Scientist: The target is the helix-turn-helix domain-containing protein of the Mos1 transposase type, from Endopterygota. What is its site like?

Colleague: It is a mostly helical surface with adjoining loops, mixing charged and aromatic side chains. Every structure and outcome here is computed, with no experimental confirmation.

Scientist: The target sequence is: MDKNVEQRHCLKFCVLSEISCAEARKMLQKAYGPATISKTRAYEWYKAFKDGREIVDDLHRSGLN

The starting antibody Fv is: VH: EVQLVQSGAEVKKPGASVKVSCKASGYTFTEYFTHWVRQAPGQGLEWIGGIYLELGVIVYRRKFQGRVTMTADTSTSTVYMELSSLRSEDTAVYYCARGDGERGIDVWGQGTLVTVSS VL: DVQVTQSPSSLSASVGDRVTITCRSSQSVDDDDDYYTISWYLHKPGKAPQLLIYEESNRFSGVPDRFSGSGSGTDFTLTISSLQPEDFATYYCMQQGIFTATFGQGTKVEIK

Co-folded model of the target and the binder:
Amino acid sequence: MDKNVEQRHCLKFCVLSEISCAEARKMLQKAYGPATISKTRAYEWYKAFKDGREIVDDLHRSGLN
Amino acid sequence: EVQLVQSGAEVKKPGASVKVSCKASGYTFTEYFTHWVRQAPGQGLEWIGGIYLELGVIVYRRKFQGRVTMTADTSTSTVYMELSSLRSEDTAVYYCARGDGERGIDVWGQGTLVTVSS
Amino acid sequence: DVQVTQSPSSLSASVGDRVTITCRSSQSVDDDDDYYTISWYLHKPGKAPQLLIYEESNRFSGVPDRFSGSGSGTDFTLTISSLQPEDFATYYCMQQGIFTATFGQGTKVEIK
């Protein structure tokens, strides 16, 4: 699993566990260092999961039919 | 070069629908939020909503819910906005625009004039 | 929804003047699950809007040094330190949440 997809799984877990995005980002920064997802991308995925998105993979997608 | 090119001007009667296209080039448009913004004569900029394909997000400002639909065709890198039940108050220049949450809206289409008149 | 109010609605100024435009938002939080940013735009008739300032104070690429943004919380300011002939335009602030955006009503800067 690549590190971007790993971090999305972590964000989804945090949503389900009612851990705030701010706290989730602190944990991601500690775990991933320079490979940490950007602040904006973290809040985007967190919000998407909180609003009911279930799929963590990039749409490869342009090929999603 | 990153750019957004919109479809041409439209003239519509009240009650009709209009569909404006916005073709992206020079970047992977599915990875960015595409905004739609309009400006009626003598008025300010008004955000309508947007679409973000990578996240599967489509958001409409509440004022437009029920009348606006945003879609995309990834094979042509084109985003569409359709506005239905047109009224004279919908006469405006409509812009598509690219943004991300940190850098604001950095690339704008040229605008599409939609005129609604009897 | 977030309310965004600019002041003044219009102003008259001469080339070389210092111009200050304010933007007030009804919501100021970087909360634990969401955050907001402020950006500023220049808009001339017949042209698309142009980004000037993003994330409150960062000049966008190619924007002259005379444009600066500042502020925090609910109150933000765009300053043009020495107005130039090409700066007569309408200016908008925009507050952006994660999947939302709200423009201020605009400030028209006119030649005196």

Colleague: Numbering runs sequentially along each chain, without an antibody scheme. Binder residues carry VH or VL, and unprefixed residues are the target's.

Scientist: The first round is VL I98K, in CDR-L3, where isoleucine rests against target Y43, E44 and K47. Suppose I claim it binds better than the start. Do you agree?

Colleague: I disagree; it is predicted to bind far worse, and the start remains the incumbent. No reliable pose emerges, but lysine plausibly spoils a nonpolar contact and brings a positive charge up to K47.

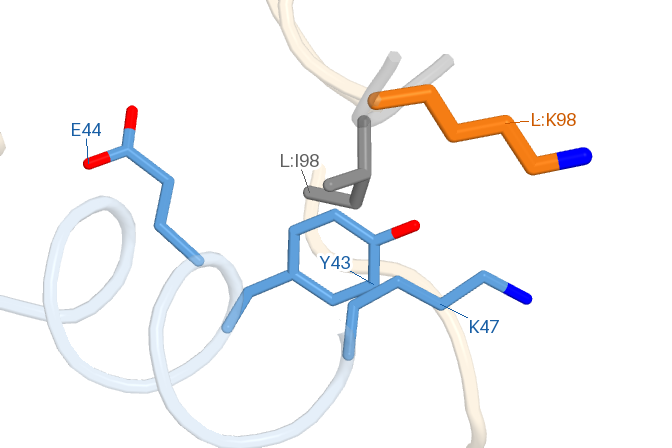
VL I98K is shown with target Y43, E44 and K47, the old side chain in gray, the new in orange and the target's residues in blue. The close-ups each come from a single predicted structure, whose polar contacts are dashed; the text goes by what most predictions agree on, which may be fewer bonds.

Scientist: In CDR-L1, VL D33 forms a salt bridge with K50, hydrogen-bonds to Y46 and the C21 backbone, and lies against Y46. Tighter or looser after VL D33L?

Colleague: Looser, by prediction. Its placement is uncertain, but a leucine side chain can supply neither the charge nor the hydrogen bonds.

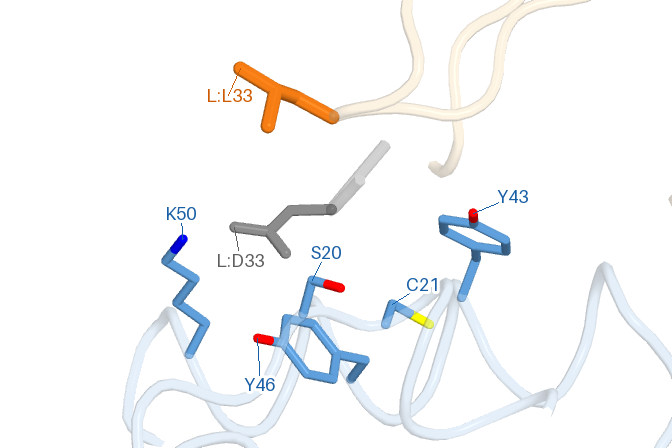
VL D33L is laid onto the incumbent's pose beside target S20, C21, Y43, Y46 and K50.

Scientist: VL D32 touches S20 and pairs its backbone with those of C21 and A22. With VL D32Y, does the binder become less sticky?

Colleague: Yes, it is modelled as less sticky, with no dependable pose. Backbone bonds need no particular side chain, so perhaps the bulky ring disturbs the loop's close approach.

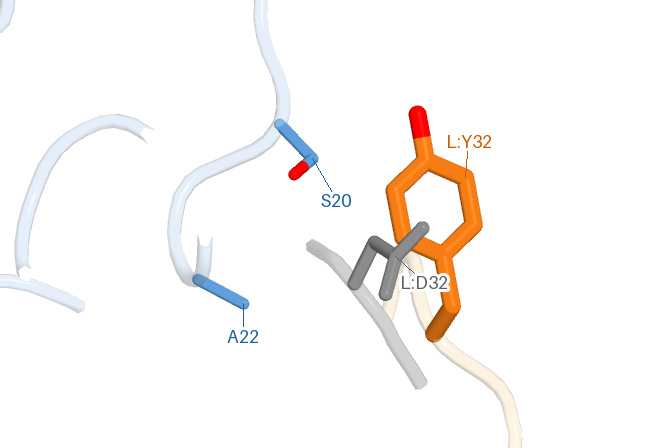
VL D32Y is shown with target S20 and A22.

Scientist: VL D33R replaces the aspartate that engages C21, Y46 and K50. Does it make the association less stable?

Colleague: Yes, the predicted association is less stable. The geometry is unresolved, though arginine could repel K50. Since leucine also loses, the simplest inference is that the carboxylate matters.

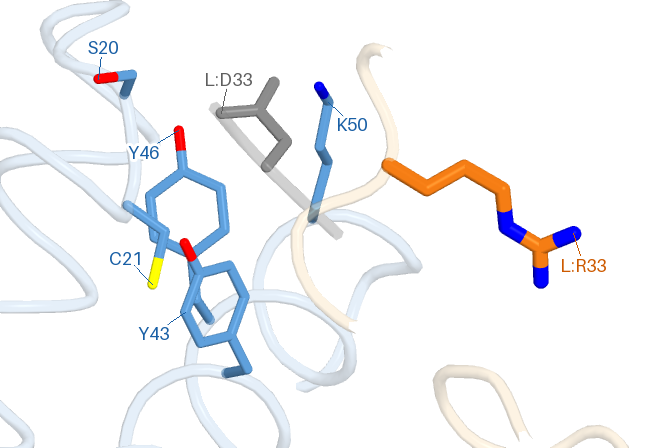
VL D33R is overlaid on the incumbent's pose with target S20, C21, Y43, Y46 and K50.

Scientist: VL F99, in CDR-L3, leans on E44 and K47. Briefly, how does VL F99M change binding?

Colleague: It erodes predicted binding. The new contacts are unclear, but flexible methionine may cover the carbon stretches of those charged side chains less well than a flat ring.

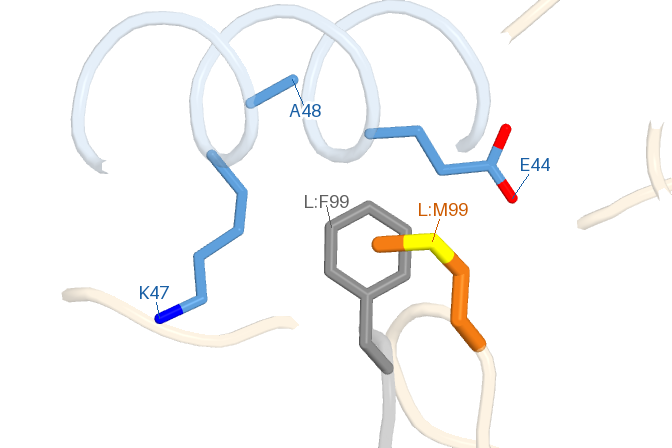
VL F99M is shown with target E44, K47 and A48.

Scientist: Next come VH Y52L, VH L55H and VL Y35L together. In CDR-H2, VH Y52 hydrogen-bonds to R41 and E44 and presses on E44, while VH L55 contacts E44 and W45 and has a backbone hydrogen bond to R53. VL Y35 lies against K39 and Y43 and hydrogen-bonds to T40. Would you agree that this beats the incumbent?

Colleague: No, computed binding is far worse, with no trustworthy pose. Losing two tyrosines and a nonpolar contact could all matter, and no single change can be blamed.

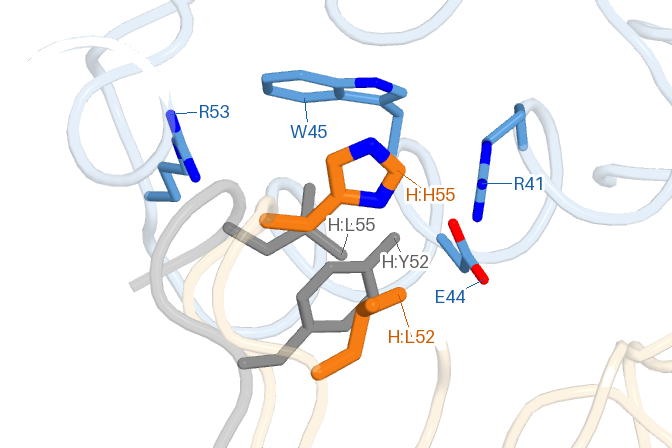
VH L55H and VH Y52L are shown with target R41, E44, W45 and R53.

Scientist: VL D30, in CDR-L1, has a salt bridge to K39. Tighter or looser after VL D30Y?

Colleague: Neither, really, in the prediction, so the incumbent stays. Tyrosine finds no lasting contact, and the hydrogen bond from VL Y35 to T40 also goes. That bond and the bridge both appear dispensable.

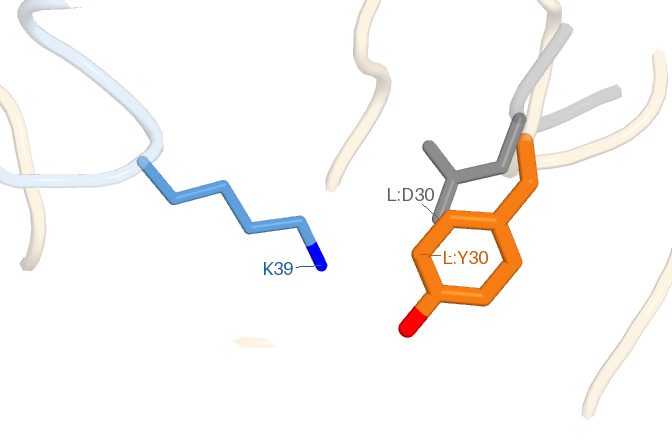
VL D30Y is shown with target K39.

Scientist: Now take VH G56D, VL D32R and VL D34L. VH G56 in CDR-H2 grazes R53, VL D32 meets S20, C21 and A22, and VL D34 brushes Y43. Is the binder less sticky?

Colleague: Yes, it is predicted to be much less sticky, and it cannot be placed reliably. Removing two CDR-L1 acids near a lysine-rich surface may hurt, as may losing glycine's flexibility, but the effects are inseparable.

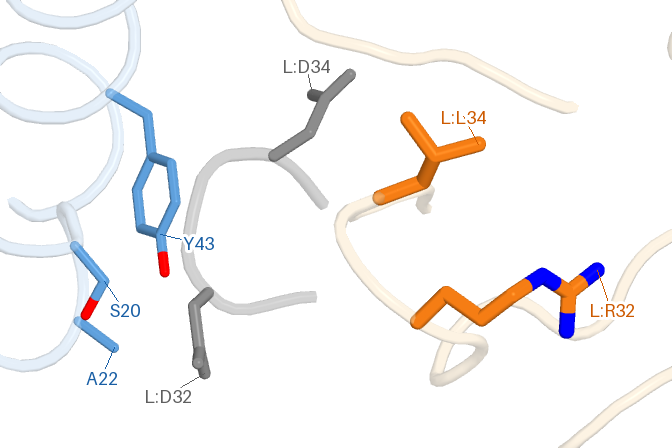
VL D32R and VL D34L are laid onto the incumbent's pose with target S20, A22 and Y43.

Scientist: Another round combines VH Y52W, VH L55M and VL D34S. The old VH pair contacts R41, E44, W45 and R53, and the aspartate skims Y43. Does the complex become less stable?

Colleague: Yes, far less stable as modelled. Tryptophan may be too large for the tyrosine's place, but with three changes and no credible pose, that is a guess.

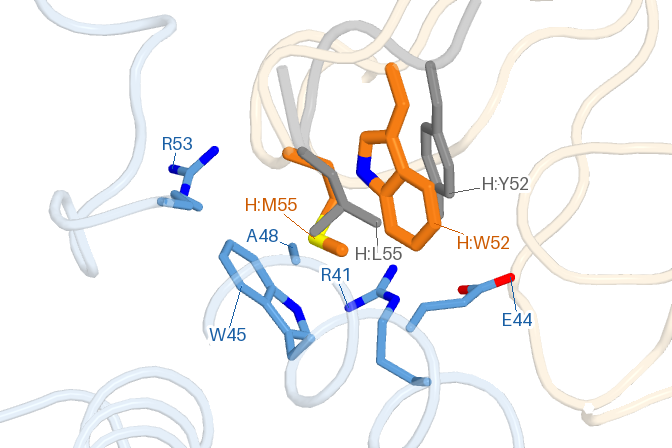
VH L55M and VH Y52W are shown with target R41, E44, W45, A48 and R53.

Scientist: VL D31, in CDR-L1, only just reaches Y43. What does VL D31G do to binding?

Colleague: It leaves predicted binding about as it is, and is not kept. Glycine makes no consistent contact, and the aspartate probably contributes little.

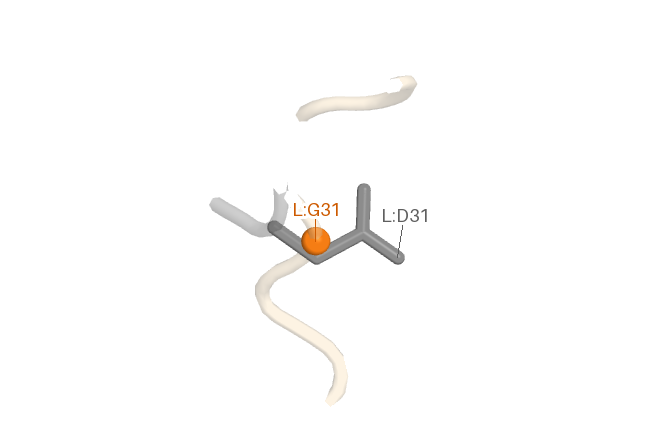
VL D31G is shown with no target residue near enough to draw.

Scientist: VH G101, in CDR-H3, lightly touches T40 and E44. Say I claim VH G101T binds better than the incumbent. Agree or disagree?

Colleague: Agree, it is predicted to bind better and becomes the incumbent. Threonine has no persistent target contact, and VH E102 stops packing against T40, so the contacts don't explain the gain. Replacing glycine might steady the loop.

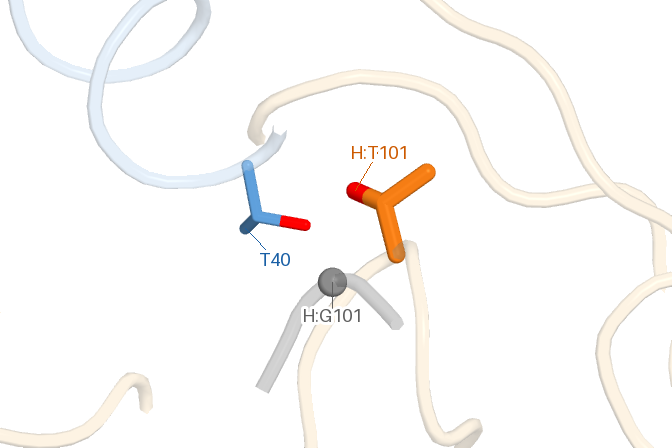
VH G101T is shown with target T40.

Scientist: On that background come VH E54L, VH L55V and VL D32I. VH E54 has a salt bridge to R41 and a backbone hydrogen bond to R53, but sits near the like-charged D58. VH L55 meets E44, W45 and R53, and VL D32 meets S20 and A22. Tighter or looser?

Colleague: Looser, as computed, with the pose in doubt. Losing the R41 bridge may outweigh any relief near D58, though either other change could be responsible.

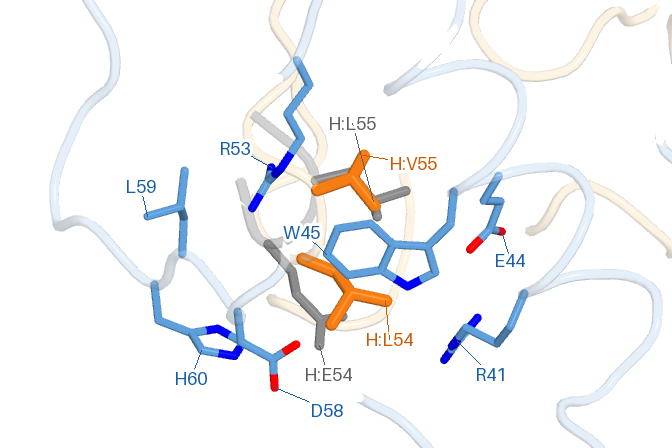
VH E54L and VH L55V are shown with target R41, E44, W45, R53, D58, L59 and H60.

Scientist: Consider VH E54N, VL D34Y and VL Y35H. The glutamate pairs with R41, the aspartate grazes Y43 and K47, and the tyrosine rests on K39 and Y43. Does the binder lose stickiness?

Colleague: Yes, it is expected to be less sticky. No clear pose is available. A lost charge pair and a smaller ring against Y43 are possible causes, neither isolated.

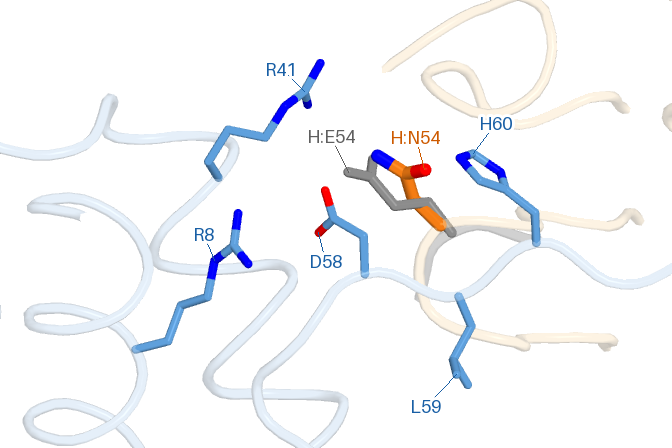
VH E54N is shown with target R8, R41, D58, L59 and H60.

Scientist: Next are VH L55F, VH V57K and VH E102Q. The leucine contacts E44, W45 and R53, the CDR-H2 valine hardly reaches A48, and the CDR-H3 glutamate now hydrogen-bonds to T40. Is the association less stable?

Colleague: No, it is predicted to be more stable, and all three changes enter the incumbent. VH F55 covers E44, W45 and A48, VH K57 forms a salt bridge with D51, and VH Q102 merely brushes T40. VH T101 now touches T40 and hydrogen-bonds to E44, and VL D34 settles against K47.

Meanwhile, the bonds from VH position 55 to R53 and from VH Y52 to R41 go, and VH Y52 and VL F99 stop packing against E44. Broader nonpolar coverage and the new charge pair could both help, but this round cannot divide the credit.

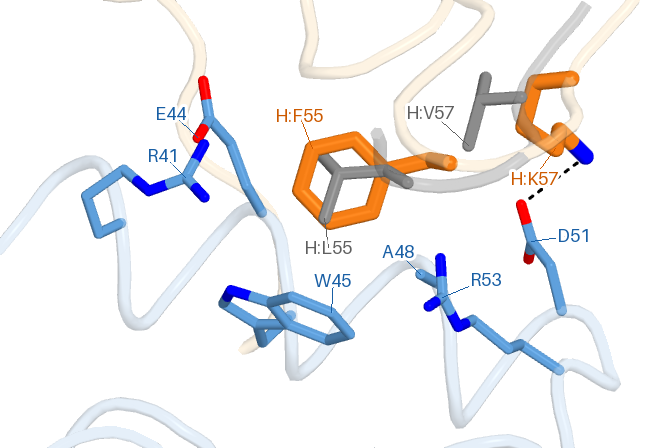
VH L55F and VH V57K are shown with target R41, E44, W45, A48, D51 and R53.

Scientist: VH F55L alone puts leucine back where the ring meets E44, W45 and A48. How does binding change?

Colleague: Predicted binding falls sharply, so phenylalanine stays. Leucine keeps E44 and W45 and regains the R53 backbone bond, but misses A48. VH Y52 recovers its R41 bond and E44 packing, while VH T101 loses its packing with T40, and VL D33 with S20. This isolates phenylalanine as important in this background, probably because it fills the space better.

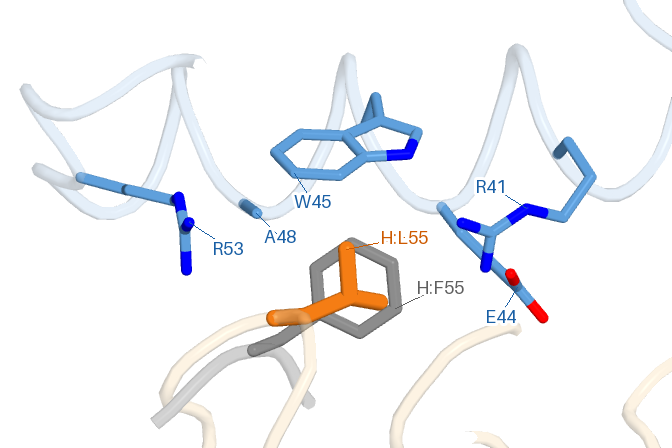
VH F55L is shown with target R41, E44, W45, A48 and R53.

Scientist: In the incumbent, VH Y52 has just its hydrogen bond to E44. If I claim VH Y52G is the better binder, do you agree?

Colleague: I disagree; modelled binding is far worse, with no convincing pose. Glycine removes that bond, and the missing ring may also leave CDR-H2 less well supported.

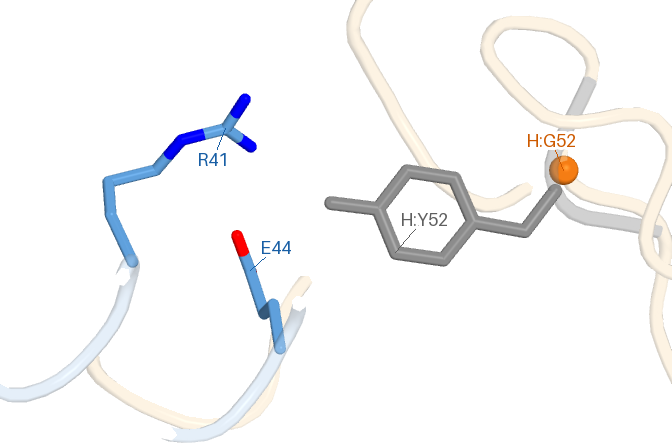
VH Y52G is overlaid on the incumbent's pose with target R41 and E44.

Scientist: VL I98V shortens the side chain lying against Y43, E44 and K47. Tighter or looser?

Colleague: Tighter, by prediction, and it is kept. Valine touches the same residues, VH F55 gains a backbone hydrogen bond to R53, and VL D33 loses its packing with S20. A smaller, still nonpolar side chain may let the Fv seat better, though the local contacts don't show why.

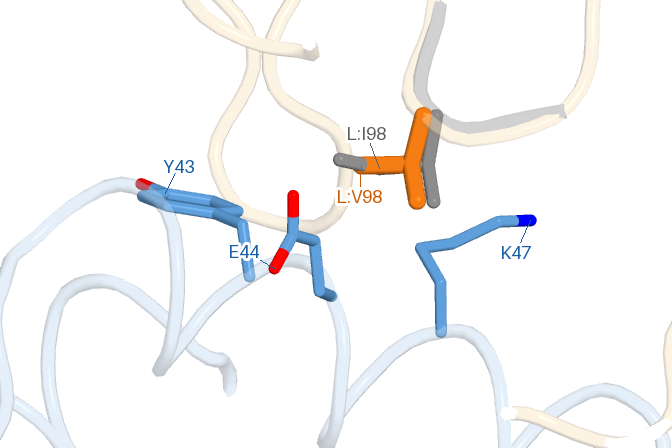
VL I98V is shown with target Y43, E44 and K47.

Scientist: Which design is best overall?

Colleague: The one carrying VH L55F, VH V57K, VH G101T, VH E102Q and VL I98V. It is predicted to bind far better than the start, with moderate confidence in the modelled interface. Its sequence is: VH: EVQLVQSGAEVKKPGASVKVSCKASGYTFTEYFTHWVRQAPGQGLEWIGGIYLEFGKIVYRRKFQGRVTMTADTSTSTVYMELSSLRSEDTAVYYCARGDTQRGIDVWGQGTLVTVSS VL: DVQVTQSPSSLSASVGDRVTITCRSSQSVDDDDDYYTISWYLHKPGKAPQLLIYEESNRFSGVPDRFSGSGSGTDFTLTISSLQPEDFATYYCMQQGVFTATFGQGTKVEIK

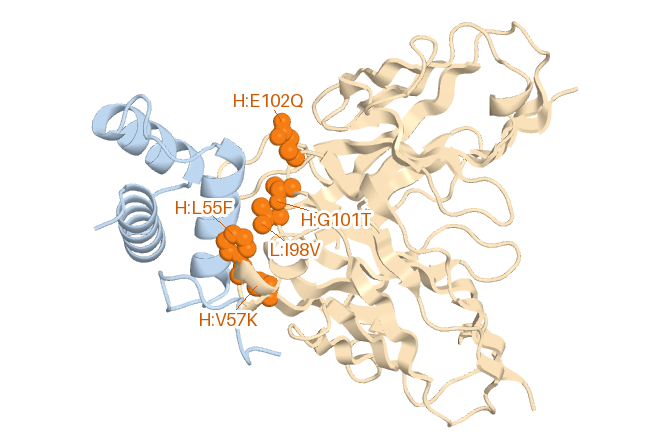
The whole final complex shows the target in pale blue, the binder in pale orange and the side chains that differ from the start as orange spheres.

Scientist: What does this target want from a binder?

Colleague: The predictions favor aromatic and nonpolar cover along the helix from Y43 to A48: phenylalanine at VH 55 and VL 99, compact valine at VL 98, and tyrosine at VH 52 bonding to E44. They also prefer threonine to glycine at VH 101.

Around that core, they favor aspartate at VL 33 facing K50, and at VL 32 beside the C21 and A22 backbone. VH E54 pairing with R41, VH K57 with D51, and VL Y35 against K39, T40 and Y43 fit the picture, though none is changed alone. VL 30 and VL 31 each tolerate the replacement tried.

The predictions argue against lysine at VL 98, removing the acid at VL 33, a bulky ring at VL 32, and giving up the rings at VH 52, VH 55 or VL 99.